Engineer: The target is acylphosphatase from Eubacteriales: MIRKHLYVMGRVQGVGFRFFAQRQAAAFHLSGYVQNLDNGMVELEIQGEPEDIEKFLLAVSRGTTWIQPERIWQEDMPVTPESGFYRKG

The starting nanobody, numbered sequentially along its chain: EVQLQASGGGLVQPGGSLRLSCAASGIISRFNYISWYRQAPGKQREVVATILRPDITYYQDSVEGRFTISRDMAKNTVYLQMNSLKPEDTAVYFCNARDKGRGERLYWGQGTQVTVSS

Modelled complex:
Amino acid sequence: MIRKHLYVMGRVQGVGFRFFAQRQAAAFHLSGYVQNLDNGMVELEIQGEPEDIEKFLLAVSRGTTWIQPERIWQEDMPVTPESGFYRKG
Amino acid sequence: EVQLQASGGGLVQPGGSLRLSCAASGIISRFNYISWYRQAPGKQREVVATILRPDITYYQDSVEGRFTISRDMAKNTVYLQMNSLKPEDTAVYFCNARDKGRGERLYWGQGTQVTVSS
């Protein structure tokens, strides 16, 4: 079990990204949150098994027709007790 | 409370350059990111550049290649170097940041006016 902090840059706000992230987190059994920031980035924290986090990161990198990520910054962080994946803010 | 103050604006001709400064009331290394924004009369505030790490920067398409965001840790300052300025760059410019250790908090300081006019 690991936890990562992410900033996603690109065409990622107003294009269904937070809903997409919630669906991917459910599919890969991840907990954490997703949040739009006022600077156009999307912030996430994702927690789960390393393999599942890698699947999530690949899905986010690929995006969709509407979601066009250009850059993802990530950093490891301590795990915390948490069972859901939430839209913050 | 951390507050960011933008300065260095002025009047410049098209094609000219300015360097804006963003000074923090605390140590700038404690911020996850620092962003520059601008707001022209009658328009919504928009982000122009963001810096997370010295080598991790992101720019709005309309300013990429002309603007450079950077950090000077010794002076506790973030800069926005603006080259090849166009009348469309006329706006009040602001900087803002997120504090690493205190959760999400965005603090708006006063902006600095940039006017590009012949």

Analyst: All structures and outcomes here come from computation, not from experimental measurement.

Engineer: What happens with P to N at position 54 in CDR2 and K to R at position 100 in CDR3?

Analyst: Predicted affinity rises, and this candidate becomes the incumbent. Neither old residue holds a steady contact. Now N54 just grazes the target's W73, while R100 still has no lasting partner, so the contacts explain little and neither mutation can take the credit.

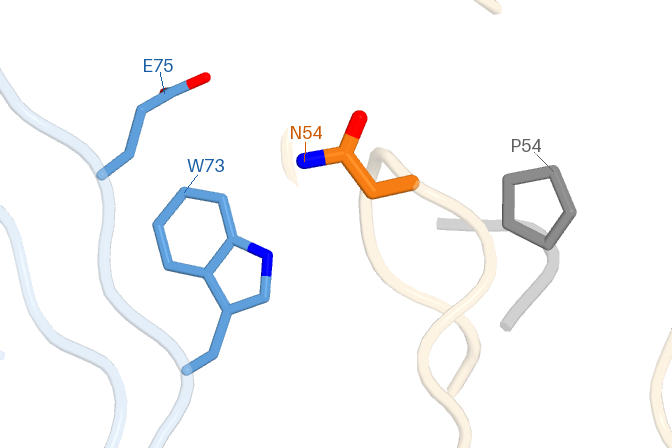
P to N at position 54 near target W73 and E75, with the old binder laid onto the new pose, the old side chain gray, the new one orange and target residues blue. Throughout, dashed lines are the polar contacts of just the one model drawn; some don't hold up in repeat predictions, and the text doesn't count them.

Engineer: How about T to I at position 57 in CDR2, with R to W at position 98 in CDR3?

Analyst: It scores below the incumbent. Position 57 keeps its hydrogen bond to the target's R71, which uses the backbone. R98, however, gives up a salt bridge with target E43, and the tryptophan only brushes target Y7. Losing that charge pair is the likelier cause.

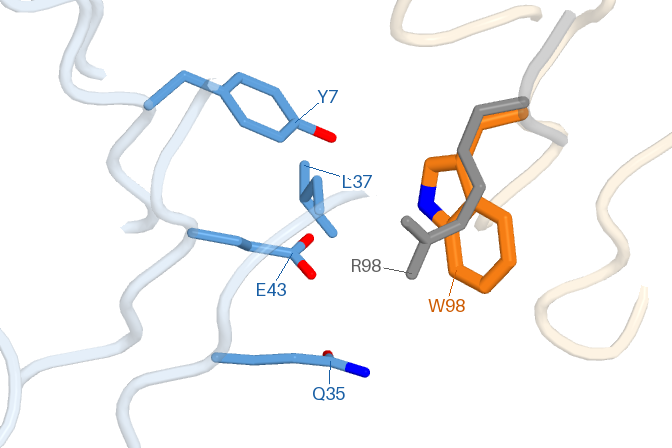
R to W at position 98, with target Y7, Q35, L37 and E43.

Engineer: And R to K at position 53 in CDR2, on its own?

Analyst: Predicted affinity is essentially unchanged, so the incumbent stays. The arginine forms a salt bridge with target E75, whereas the lysine rests against target W73. Either the packing compensates or that bridge contributes little.

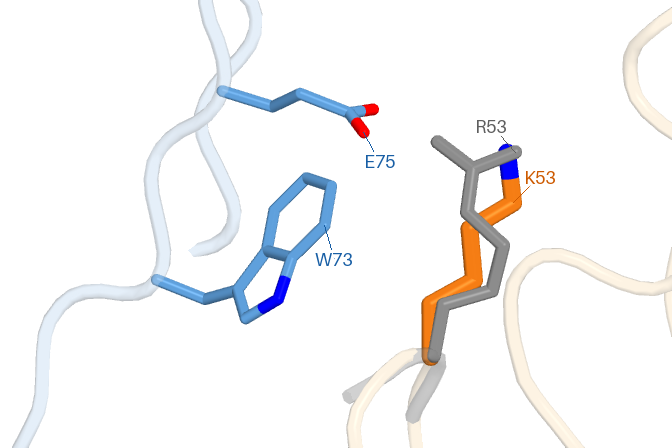
R to K at position 53, with target W73 and E75.

Engineer: Suppose we combine Y to K at position 33 in CDR1, R to M at position 53 and Y to H at position 58 in CDR2.

Analyst: The modelled interaction gets much weaker, and no reliable pose emerges. In the incumbent, binder Y33 lies against target Y7, L37, N39 and M41, a largely nonpolar patch that probably suits a ring better than a charge. Binder Y58 packs against target M9 and E70 and hydrogen-bonds to E70. Methionine also cannot replace R53's bridge to target E75, so there are several possible causes.

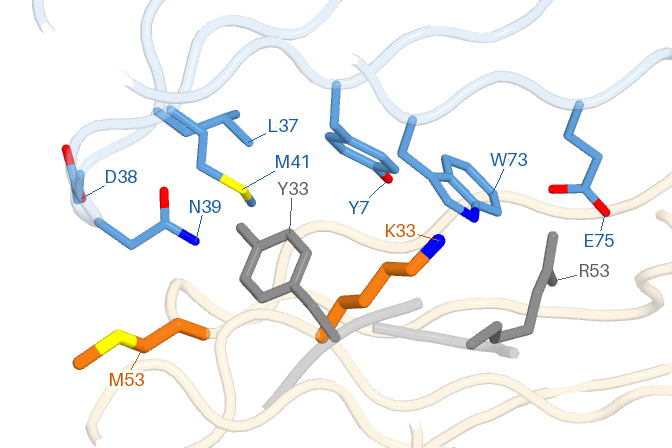
Y to K at position 33 and R to M at position 53, with target Y7, L37, D38, N39, M41, W73 and E75.

Engineer: What about Y to S at position 33, N to H at position 96 in CDR3 and R to N at position 98?

Analyst: This is predicted to impair binding severely, leaving the binder's placement uncertain. N96 has no steady contact to lose. But serine is too small to cover the patch under binder Y33, and asparagine lacks R98's charge for target E43. Either loss could matter.

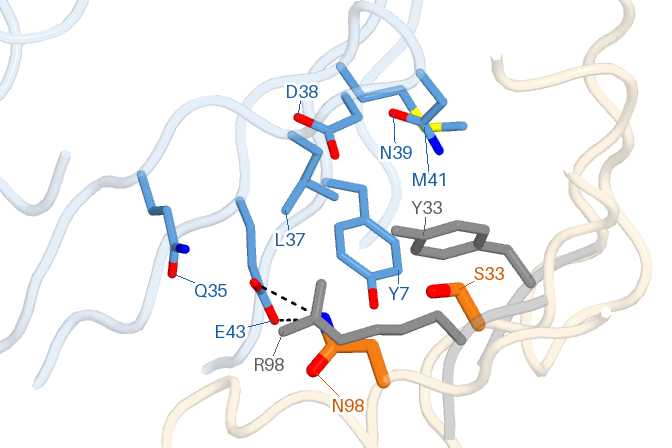
Y to S at position 33 and R to N at position 98, with target Y7, Q35, L37, D38, N39, M41 and E43.

Engineer: Take N to M at position 32 in CDR1, N to W at position 54 and R to L at position 98.

Analyst: Predicted affinity falls. M32 still packs against target Y7 but loses asparagine's hydrogen bond to it, and L98 finds nothing to replace the bridge with target E43. Binder Y33 also slips off target Y7, and binder T50 off target M41. W54 does settle against target W73, and binder Y37 and L106 gain contacts with target D38, but these apparently fail to offset the losses.

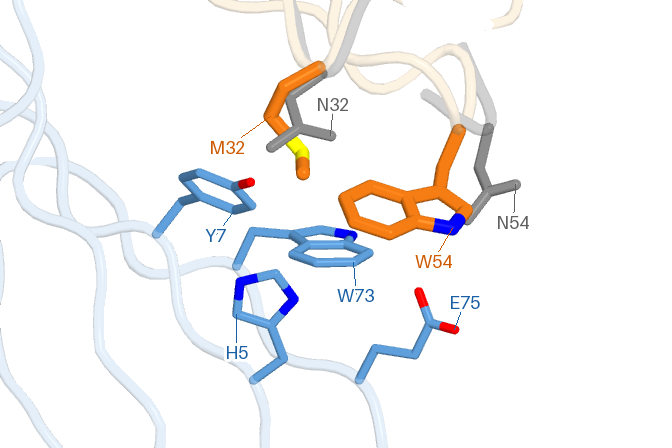
N to W at position 54 and N to M at position 32 near target H5, Y7, W73 and E75, with the old binder laid onto the new pose.

Engineer: How does a candidate fare with T to R at position 50 in CDR2, Y to H at position 58 and L to G at position 106 in CDR3?

Analyst: It scores far below the incumbent, with no dependable pose. The small T50 sits against target M41, where a long, charged arginine may not fit. Histidine probably cannot match Y58's reach across target M9 and E70. L106 only skims target D38, making it a less obvious suspect.

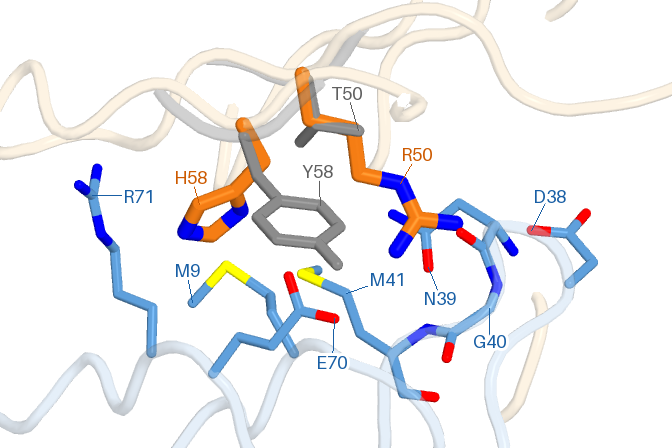
Y to H at position 58 and T to R at position 50 near target M9, D38, N39, G40, M41, E70 and R71, with the variant laid onto the earlier design's pose.

Engineer: And L to R at position 52 in CDR2, with Y to I at position 58?

Analyst: Predicted affinity falls sharply, and the complex cannot be placed with confidence. L52 nestles among target Y7, M9, M41 and W73, a hydrophobic cluster on the strands where burying a charge should be costly. Isoleucine at 58 also lacks the hydroxyl for target E70. The two effects cannot be separated.

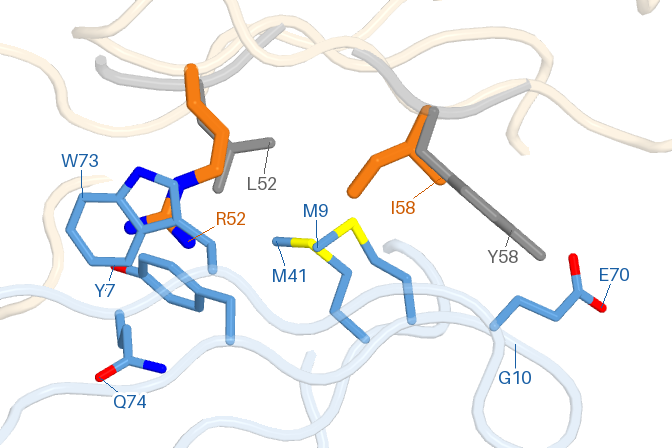
L to R at position 52 and Y to I at position 58 near target Y7, M9, G10, M41, E70, W73 and Q74, with the variant laid onto the earlier design's pose.

Engineer: What does I to E at position 56 in CDR2 do alone?

Analyst: The modelled interaction gets weaker. Isoleucine packs against target R71. Glutamate might be expected to pair with that arginine, but here it lies against target W73 instead. Binder Y58 also loses its packing on target E70, although binder R98 gains a hydrogen bond to target Q35. In this setting, the new charge seems not to repay the lost packing.

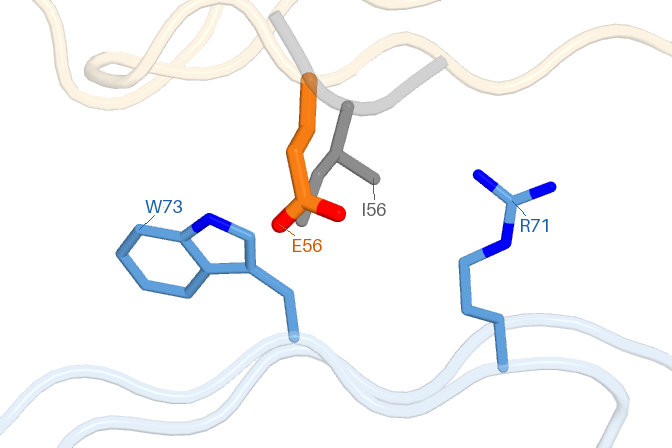
I to E at position 56, with target R71 and W73.

Engineer: What about just L to W at position 52?

Analyst: That is predicted to impair binding greatly, and no trustworthy pose remains. Tryptophan is hydrophobic too, so the likely problem is size or shape: the space among target Y7, M9, M41 and W73 takes a leucine but perhaps not a rigid double ring.

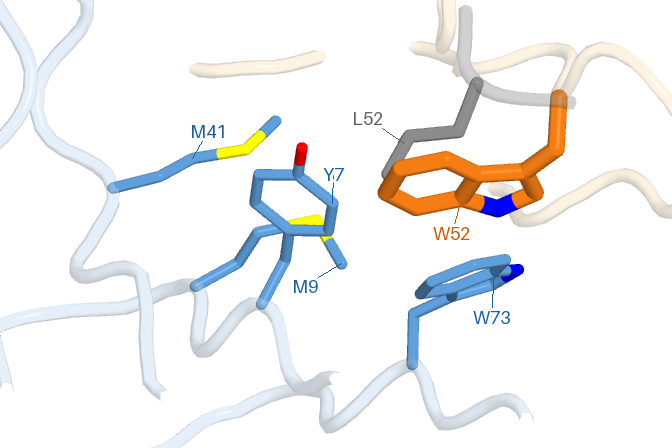
L to W at position 52, with target Y7, M9, M41 and W73.

Engineer: Consider Y to R at position 33, S to G at position 35 in CDR1 and Y to W at position 58.

Analyst: The modelled interaction becomes far weaker, without a well-defined pose. Arginine brings charge to the patch around target L37 and M41, and glycine removes the hydroxyl of S35, which hydrogen-bonds to target N39. Tryptophan keeps position 58 aromatic but changes its shape and its donor for target E70. No single mutation can be blamed.

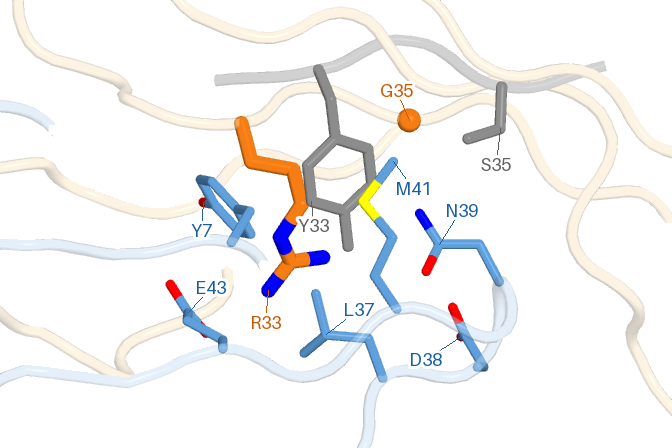
Y to R at position 33 and S to G at position 35, with target Y7, L37, D38, N39, M41 and E43.

Engineer: What if R to K at position 53 and I to E at position 56 come together, with G to A at position 101 in CDR3?

Analyst: Predicted affinity rises, and all three carry forward in the new incumbent. K53 keeps the salt bridge to target E75, E56 trades isoleucine's packing for light contact with target R71 and W73, and position 101 has no steady contact before or after.

The notable gain is at binder R100, which now packs against and hydrogen-bonds to target H5 and bridges to target E43. That may outweigh binder N32's lost hydrogen bond and L52's lost packing, both with target Y7. Alone, the mutation at 53 is neutral and the one at 56 unfavorable. A101 may help position the loop, but it is never tested separately.

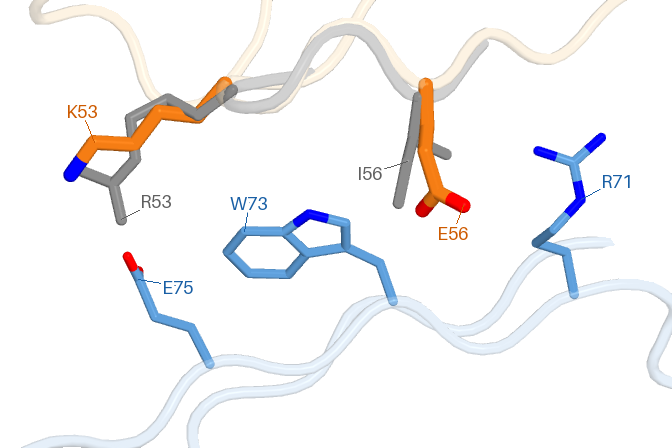
I to E at position 56 and R to K at position 53, with target R71, W73 and E75.

Engineer: How about K to R at position 53, Y to R at position 58 and R to I at position 100?

Analyst: It scores far below the new incumbent and yields no credible pose. Arginine at 53 has already served in earlier designs, so suspicion falls on the others. Isoleucine cannot reproduce R100's hydrogen bond to target H5 or its bridges to target E43 and E45. Position 58 loses the tyrosine that packs against target M9 and hydrogen-bonds to target E70 and the backbone of G10.

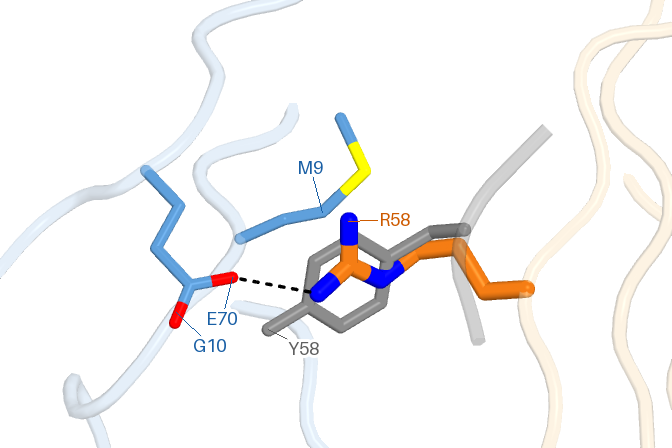
Y to R at position 58, with target M9, G10 and E70.

Engineer: And E to D at position 104 in CDR3?

Analyst: This is predicted to improve binding, so it becomes the incumbent. The glutamate has no steady partner, and the shorter aspartate only grazes K88 in a target loop. Meanwhile binder N32 loses packing on target Y7, binder Y33 on target N39, and binder R105 loses a salt bridge with target D38. The contacts do not account for the gain.

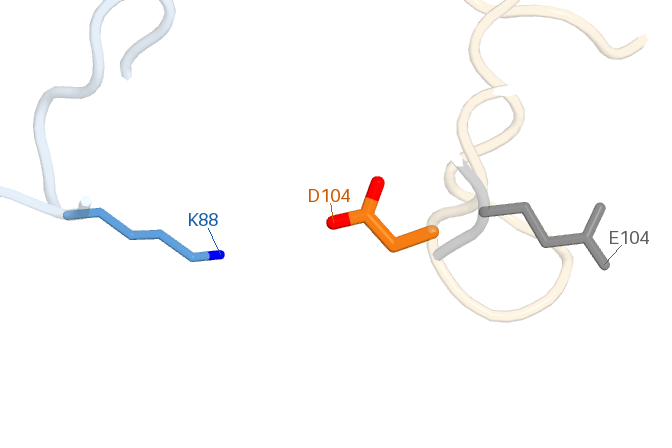
E to D at position 104 near target K88, with the old binder laid onto the new pose.

Engineer: What comes of N to P at position 54, Y to D at position 58 and R to K at position 105 in CDR3?

Analyst: Predicted affinity falls. In the incumbent, N54 packs against and hydrogen-bonds to target W73, and proline does neither. D58 still touches target M9, but loses the hydrogen bonds to target G10 and E70 and puts a negative charge beside E70. Position 105 has no steady contact either way. Binder K53 gains a backbone hydrogen bond to target W73, apparently too little to compensate.

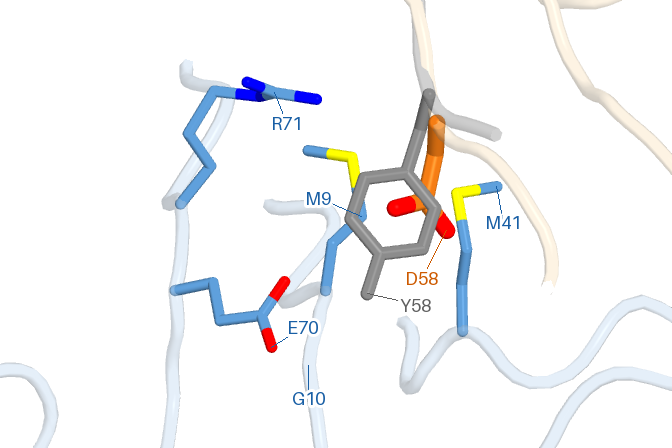
Y to D at position 58, with target M9, G10, M41, E70 and R71.

Engineer: And L to M at position 52, with R to S at position 100?

Analyst: The modelled interaction gets much weaker. Methionine preserves leucine's contacts with target Y7, M41 and W73. Serine, though, loses all of R100's: packing on target H5, a hydrogen bond to the target's Y33 and bridges to target E43 and E45. That is the likelier cause, although binder Y58 also lets go of target G10 and E70. Binder N32 and Y33 regain contacts with target Y7 and N39 respectively, without rescuing the candidate.

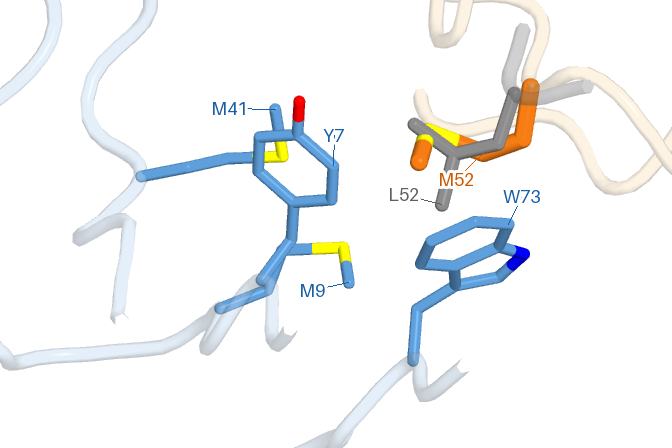
L to M at position 52, with target Y7, M9, M41 and W73.

Engineer: Which design is best overall?

Analyst: The incumbent carrying N54, R100, K53, E56, A101 and D104. It scores far above the start, with a confidently predicted interface.

Its sequence: EVQLQASGGGLVQPGGSLRLSCAASGIISRFNYISWYRQAPGKQREVVATILKNDETYYQDSVEGRFTISRDMAKNTVYLQMNSLKPEDTAVYFCNARDRARGDRLYWGQGTQVTVSS

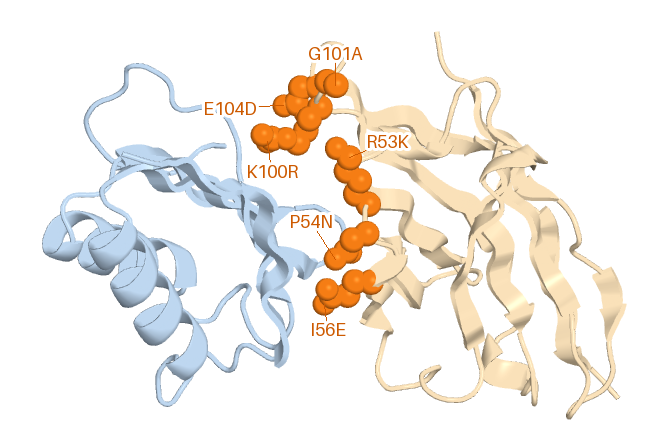
The whole final complex, with the target pale blue, the binder pale orange and side chains that differ from the start as orange spheres.

Engineer: So what does this target want from a binder?

Analyst: The predictions favor close-fitting nonpolar contact over its strands: binder Y33 on target Y7, L37 and M41, a small T50 on target M41, and a leucine-sized residue at 52 among target Y7, M41 and W73. They favor tyrosine at binder position 58, with a ring for target M9 and a hydroxyl for target G10 and E70, and arginines at 98 and 100 facing the acidic patch of target E43 and E45.

Around these, binder N54 hydrogen-bonds to target W73, and the backbone of binder T57 to target R71. Binder E56 ends up bridging to that arginine, though glutamate there succeeds only alongside other mutations. Binder S35, with framework Y37 and V47, holds the target's loop around N39.

The predictions argue against tryptophan at binder position 52. Less firmly, since these mutations come in combination, they argue against charge at 33, 50 or 52, replacing the tyrosine at 33 or 58, and removing the positive charge at 98 or 100.